# A minibinder against a PRELI/MSF1 domain

A tryptophan on a loop, just ahead of a helix, is the landmark of this site on a PRELI/MSF1 domain-containing protein. The starting design, a helical minibinder of 69 residues, gathered several side chains around that ring and laid its fourth helix along the largely hydrophobic surface nearby.

Target sequence: MKVFSNAVTYNYSWDEVSTANWRKYGPWNNKSEHVIAVDTLSRTVDPETGILRTERLITCKQSAPDWLKTLMGNSMDVSYVFEASYVDPARKTLTMVSQNLTWSNLVNVQEEVTYTPLGNHQTQFQQSARVTALCGGWQRIKNSIEDTLVTRFKENAVKGREGFERVLEMSRIVFAEEKARQRALL

Starting binder: MNPKEVVKKILEELSEEDEEEREIAEELIKELKKINTEEELAKFLKKISKKFSPTKSAIILFFIYLYIN

The predicted pose of the binder on its target:
Amino acid sequence: MKVFSNAVTYNYSWDEVSTANWRKYGPWNNKSEHVIAVDTLSRTVDPETGILRTERLITCKQSAPDWLKTLMGNSMDVSYVFEASYVDPARKTLTMVSQNLTWSNLVNVQEEVTYTPLGNHQTQFQQSARVTALCGGWQRIKNSIEDTLVTRFKENAVKGREGFERVLEMSRIVFAEEKARQRALL
Amino acid sequence: MNPKEVVKKILEELSEEDEEEREIAEELIKELKKINTEEELAKFLKKISKKFSPTKSAIILFFIYLYIN
């Protein structure tokens, strides 16, 4: 098992972050082109805590040569990720946990992301991932797969943070333009 | 990365797992040197897939998939 962790401060309030997160996979995100579908599987509110739990199936483009797809025994044009998100309005926390469904017999990739308020219109982003290759008896190959997956996760994590920052920028601009238009109508 | 170079890297990793795997991997690396086309590479990988258990064969193919992407 290999682990990645990171923490970043966004210069946006938690209210801005939690609002923008609904558009994370939308057209404002210029780093999400590999995501081709997002399907909400369930949405429930815990009546005792008020926590909103949302389950999503995320469908991503997957690229491989035709000769490799043939050898692997199925057509793998897409991959699937399961995501559960938790919005806790009382504590002002947004948590997302995800894991791969595609290749889950060979690898397990678990991610946790949290957004918590720092005050002064700032939000703390915390991210961790755990990568396990299921290669009994091949320790060098197991380590190499896990190292490669962690490296790819780090690269994608940079792109993911850049894409979400773009969503935050666009959200702020759109709300500012709407306020200006409303004032002009007075 | 070139698919042939990826397969060579995987066979080198395999050669360091244990003695039985080393013997198999060293022979397969010699065979790999003679391969020049994608069709030849696919046939070679199909041969490799038959030398190992289904789970181990899937791991090798997944590893190739990772390095190509």

All structures, and all verdicts on whether binding rose, fell or held, came from computation rather than experiment. Each mutant was made from, and compared with, the best design so far, here called the reference.

## Around the target's W138 loop

The first substitution, E16D, shortened a glutamate in binder helix 1 that lay against target R140 and formed a salt bridge with it. The result was a predicted loss, and the starting design remained the reference. Aspartate kept both interactions, so the contacts do not explain the difference.

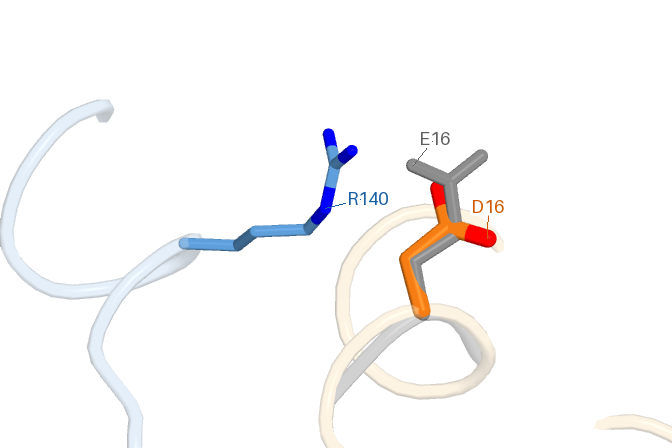
E16D beside target R140, with the old side chain gray, the new one orange and target residues blue. In every panel, a dashed line is a polar contact in that particular model; only those that persist from model to model count as bonds in the text.

F52V replaced a binder loop phenylalanine that rested on target W138. This was expected to hurt, and F52 stayed. Valine made no lasting contact with the target, probably because it was too short to reach the indole.

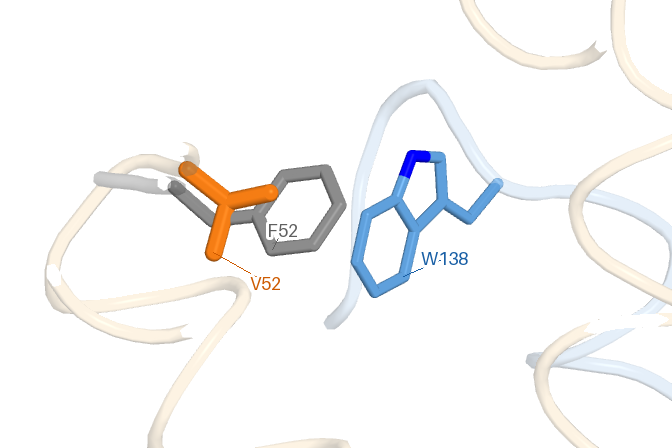
F52V with target W138.

T55H changed a threonine in binder helix 4 that had no consistent partner on the target. It was predicted to boost binding, and this mutant became the reference. Histidine formed a hydrogen bond to the backbone of target L134, while binder A42 lost touch with target W67. The longer polar side chain apparently bridged a gap to the loop that threonine could not.

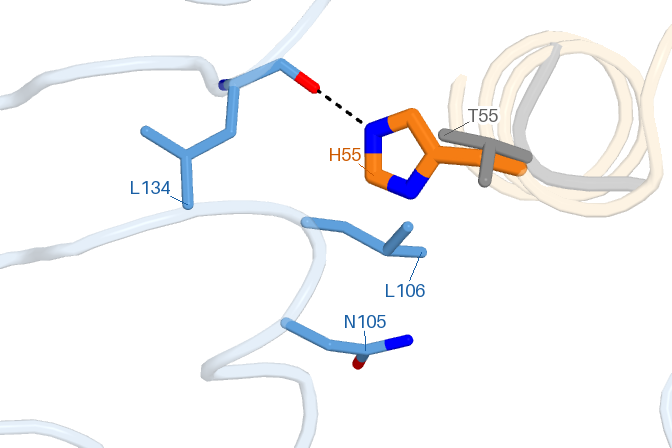
T55H with target N105, L106 and L134.

## The target helix following W138, and its edge

With H55 in place, E13R reversed the charge of a binder helix 1 residue that was hydrogen-bonded to target S144. Predicted binding was about the same, and the reference stood. Arginine also bonded to S144, plausibly because a serine hydroxyl can partner either a donor or an acceptor.

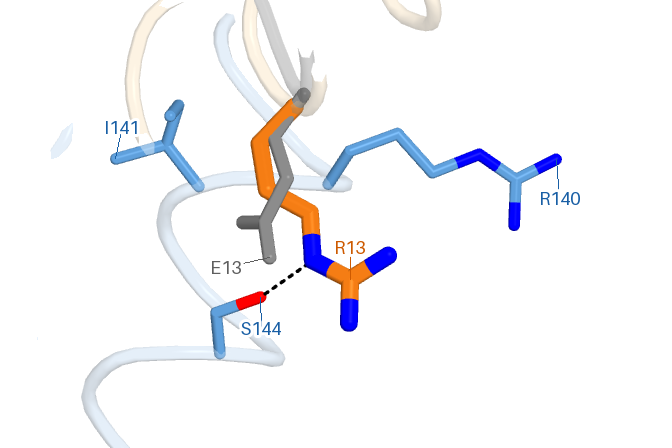
E13R with target R140, I141 and S144.

One turn along that binder helix, E17F replaced a glutamate that nestled against target W138, Q139 and R140 and hydrogen-bonded to the backbone of Q139, R140 and I141. The predicted loss was large, and the mutant could not be placed reliably on the target. Those backbone groups begin a target helix, where exposed amides favor a negatively charged acceptor. Glutamate probably capped that helix, which a phenyl ring cannot do.

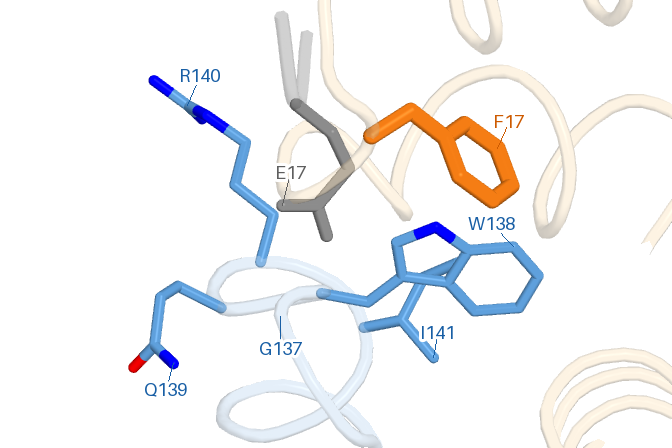
E17F laid onto the reference pose, with target G137, W138, Q139, R140 and I141.

In binder helix 2, E21D shortened a side chain that both touched target W138 and hydrogen-bonded to it. The substitution was predicted to be harmless, though it was not carried forward. Aspartate kept the hydrogen bond and gave up the packing, suggesting that the packing mattered little.

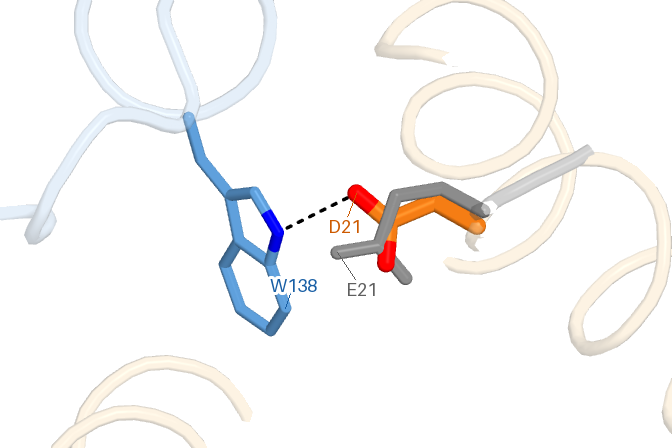
E21D with target W138.

L66W enlarged a leucine in binder helix 4 that sat among target I145, T148 and L149, with a backbone hydrogen bond to R152. By the model, this mutant was far less likely to bind. Tryptophan lay against L149 and R152 but lost the other contacts, including the hydrogen bond. Binder F62 also traded target I145 for L149, and binder Y65 left target M76. The indole was probably too bulky to fit without disturbing its neighbors.

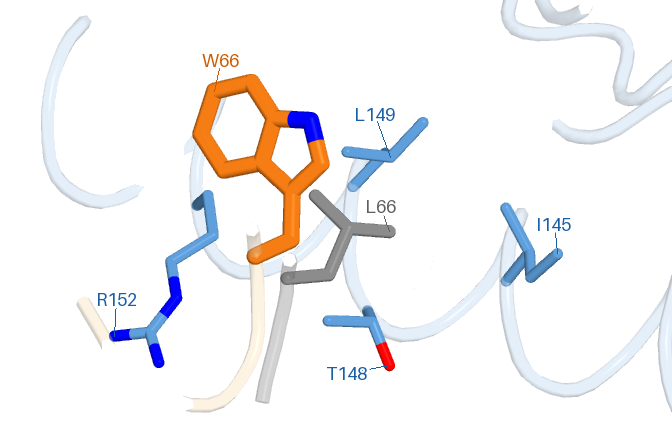
L66W with target I145, T148, L149 and R152.

## The two flanks, at target W67 and R140

Across the site, E38W replaced a glutamate in binder helix 3 that leaned on target W67. No real change in binding was predicted, and E38 was retained. Tryptophan touched the same residue, so the extra aromatic surface seemed to offer no advantage.

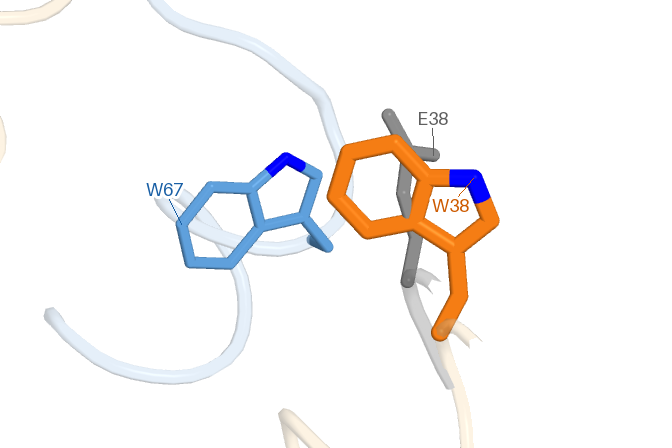
E38W with target W67.

E17K reversed the charge of the binder glutamate that engaged the target backbone from Q139 to I141. It was predicted to diminish binding sharply. Lysine was left touching only R140, with a backbone hydrogen bond to it. Binder E16 stopped packing against target R140 and binder L66 lost target I145, although binder Y65 picked up target M72. An ammonium group cannot accept hydrogen bonds from amides, so this result also fits the loss of a helix cap.

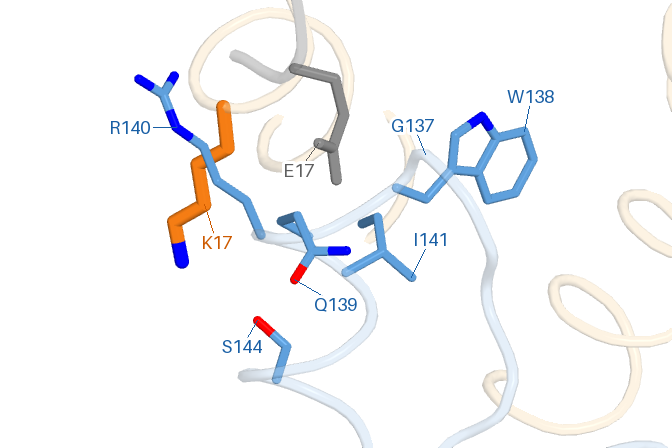
E17K with target G137 through I141 and S144.

I64F put a ring into binder helix 4, where isoleucine had contacted target L68. The prediction was essentially neutral, leaving the reference as it was. Phenylalanine reached both W67 and L68, and target W67 gained a hydrogen bond from binder E38 and a contact with binder A42. However, binder P3, L45 and L66 lost target W67, L71 and I145, respectively. The gains and losses may simply have cancelled.

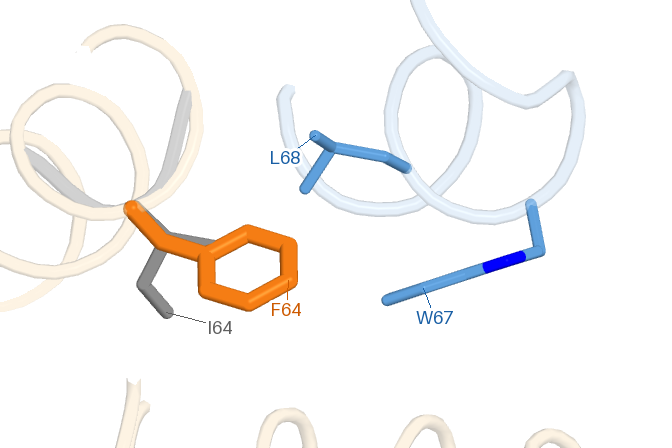
I64F with target W67 and L68.

E13G removed the side chain through which binder helix 1 hydrogen-bonded to target S144. This was expected to hurt badly. Glycine held no persistent contact with the target. Since arginine had been tolerated, the missing negative charge was an unlikely cause. More plausible were the lost hydrogen bond, glycine's tendency to destabilize helices, or both.

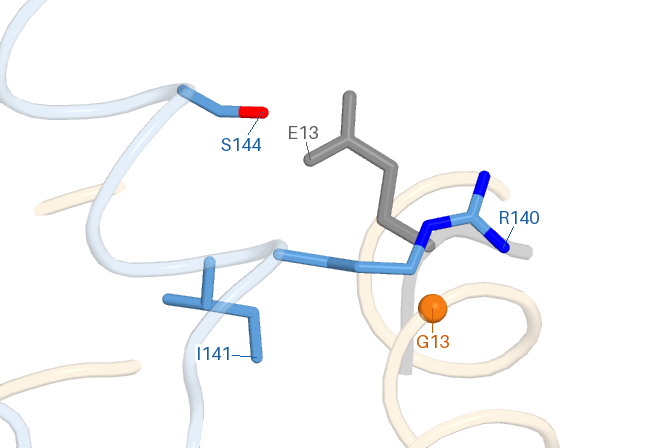
E13G with target R140, I141 and S144.

I64W placed an indole where the binder's isoleucine met target L68. It was predicted to be harmful, and isoleucine stayed. Like phenylalanine, tryptophan touched W67 and L68, while binder P3 and L45 lost target W67 and L71, respectively. This time binder E38 also parted from W67, though binder A42, L61 and Y65 gained contacts. The larger ring may have exceeded the available room, but the mixed changes do not settle that.

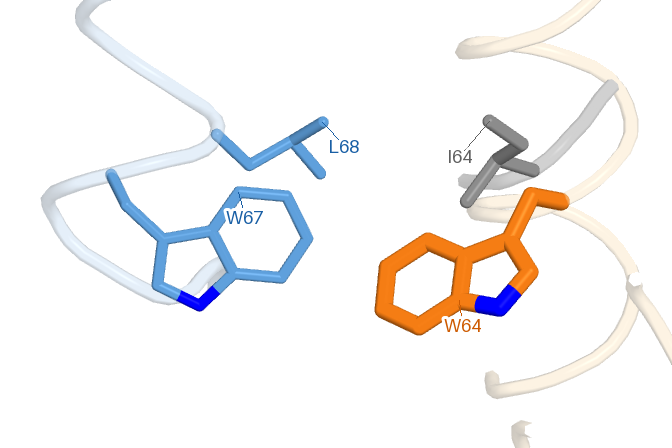
I64W with target W67 and L68.

## Along binder helix 4

F62Y added a hydroxyl to the binder ring seated among target W103, L106, V107 and I145. Binding was expected to hold about level, and the substitution was not adopted. Tyrosine kept the same partners, so the ring itself was probably what this hydrophobic patch needed. Nearby, binder Y65 exchanged target M76 for M72, and binder I68 lost target W67.

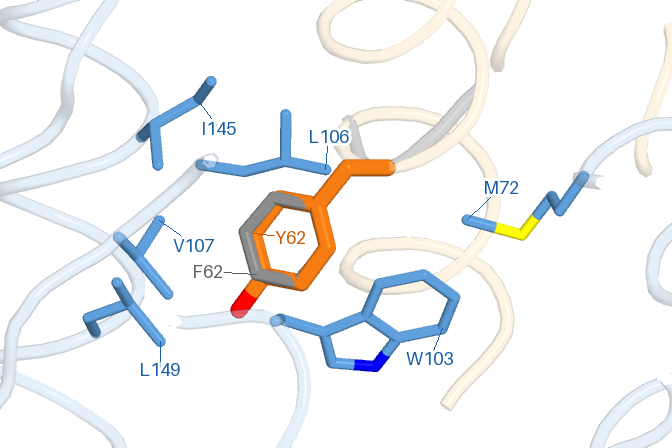
F62Y with target M72, W103, L106, V107, I145 and L149.

Just past the helix, N69R replaced the binder's terminal asparagine, which hydrogen-bonded to the backbone of target S63 and, through its own backbone, to target R152. Neither gain nor loss was predicted, so N69 remained. Arginine kept the R152 bond, dropped the one to S63 and brought like charges close together. Binder A42 regained target W67, while binder L14 and L66 lost target I141 and I145, respectively. A chain end may be mobile enough to absorb such changes.

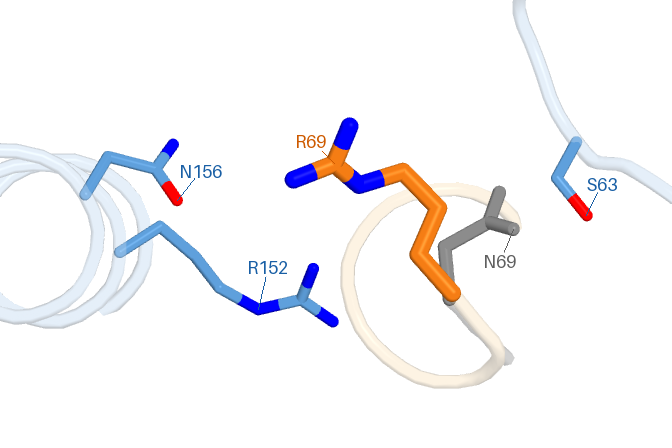
N69R with target S63, R152 and N156.

I59P altered a residue of binder helix 4 that was tucked against target L106, C135 and W138. A large predicted loss followed, with no trustworthy placement of the binder. Proline lacks the amide hydrogen that a helix uses and offers less hydrophobic reach, so it probably compromised both the helix and its fit against the loop.

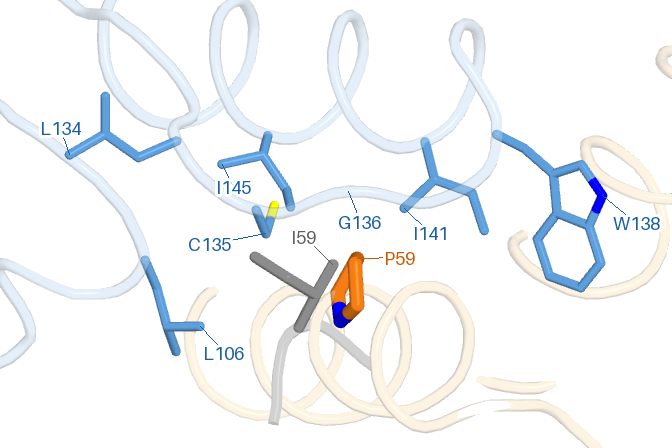
I59P with target L106, C135, W138 and their neighbors.

Y65K exchanged a binder tyrosine that hydrogen-bonded to target Q62 and touched A64 and M76. By the model, the mutant was about as likely to bind as the reference, which was kept. Lysine preserved the hydrogen bond and ran alongside target Q62, L68, M72 and W103. Its hydrocarbon stem and polar tip apparently stood in for the ring and hydroxyl.

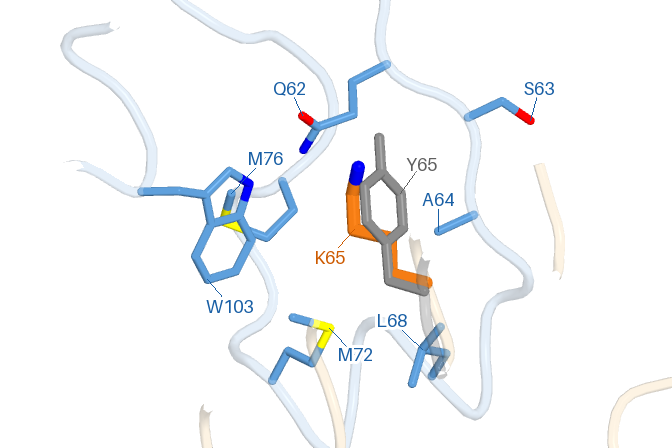
Y65K with target Q62, A64, L68, M72, M76 and W103.

## Around target I141

E17M put a flexible, uncharged side chain in place of the binder glutamate that bonded to the backbone of target Q139, R140 and I141. It was predicted to be very harmful, and no dependable bound arrangement emerged. Methionine is near glutamate in size, so together with the phenylalanine and lysine results, this pointed to the carboxylate as the essential feature.

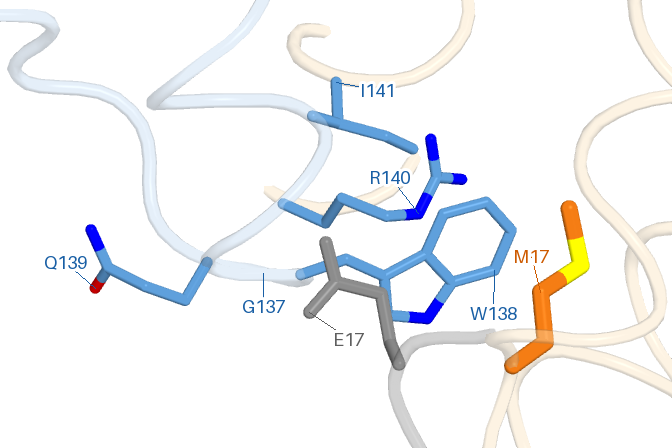
E17M with target G137, W138, Q139, R140 and I141.

F63Y added a hydroxyl to the ring in binder helix 4 that lay across target I141, S144 and I145. This was expected to help, and the mutant became the reference. Tyrosine kept those partners, and binder L61 gained a contact with target L68. The hydroxyl may suit the partly polar surroundings of S144, but it showed no hydrogen bond to the target, so the cause remains uncertain.

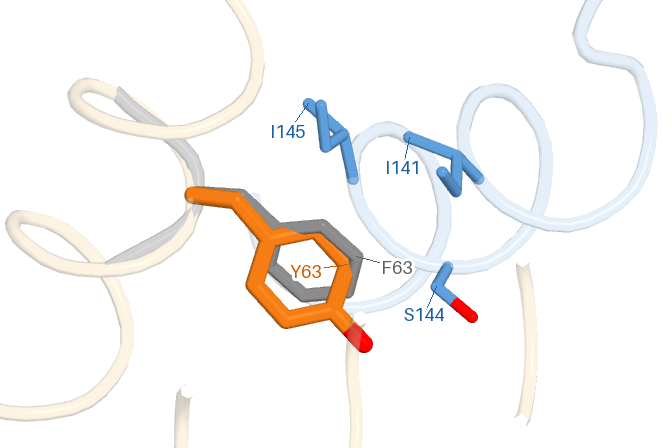
F63Y with target I141, S144 and I145.

## The interface as a whole

The best design was T55H+F63Y, which by the model was far more likely to bind than the starting design and had a confidently predicted interface.

Final binder: MNPKEVVKKILEELSEEDEEEREIAEELIKELKKINTEEELAKFLKKISKKFSPHKSAIILFYIYLYIN

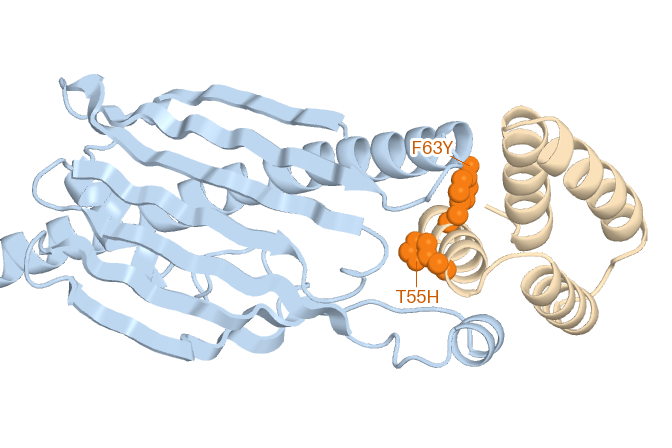
The final complex, with the target pale blue, the binder pale orange and the side chains of T55H+F63Y as orange spheres.

The predictions favor a binder that lays an intact helix across the target's hydrophobic surface. In binder numbering, that means isoleucine at 59, phenylalanine or tyrosine at 62, tyrosine at 63 and leucine at 66, with a loop phenylalanine at 52 to reach target W138. Binder position 65 accepts either tyrosine or lysine, each pairing a nonpolar body with a polar tip.

Among polar contacts, the predictions strongly favor glutamate at binder position 17, facing the start of the target helix. They also prefer histidine at 55 for the backbone of target L134, a hydrogen-bonding side chain of either charge at 13 for target S144, and glutamate over aspartate at 16. Binder positions 21, 38 and 69 tolerated the substitutions tried. The changes to avoid, by the model, are removing the carboxylate at 17, putting glycine at 13 or proline at 59, shrinking the ring at 52, and introducing tryptophan at 64 or 66.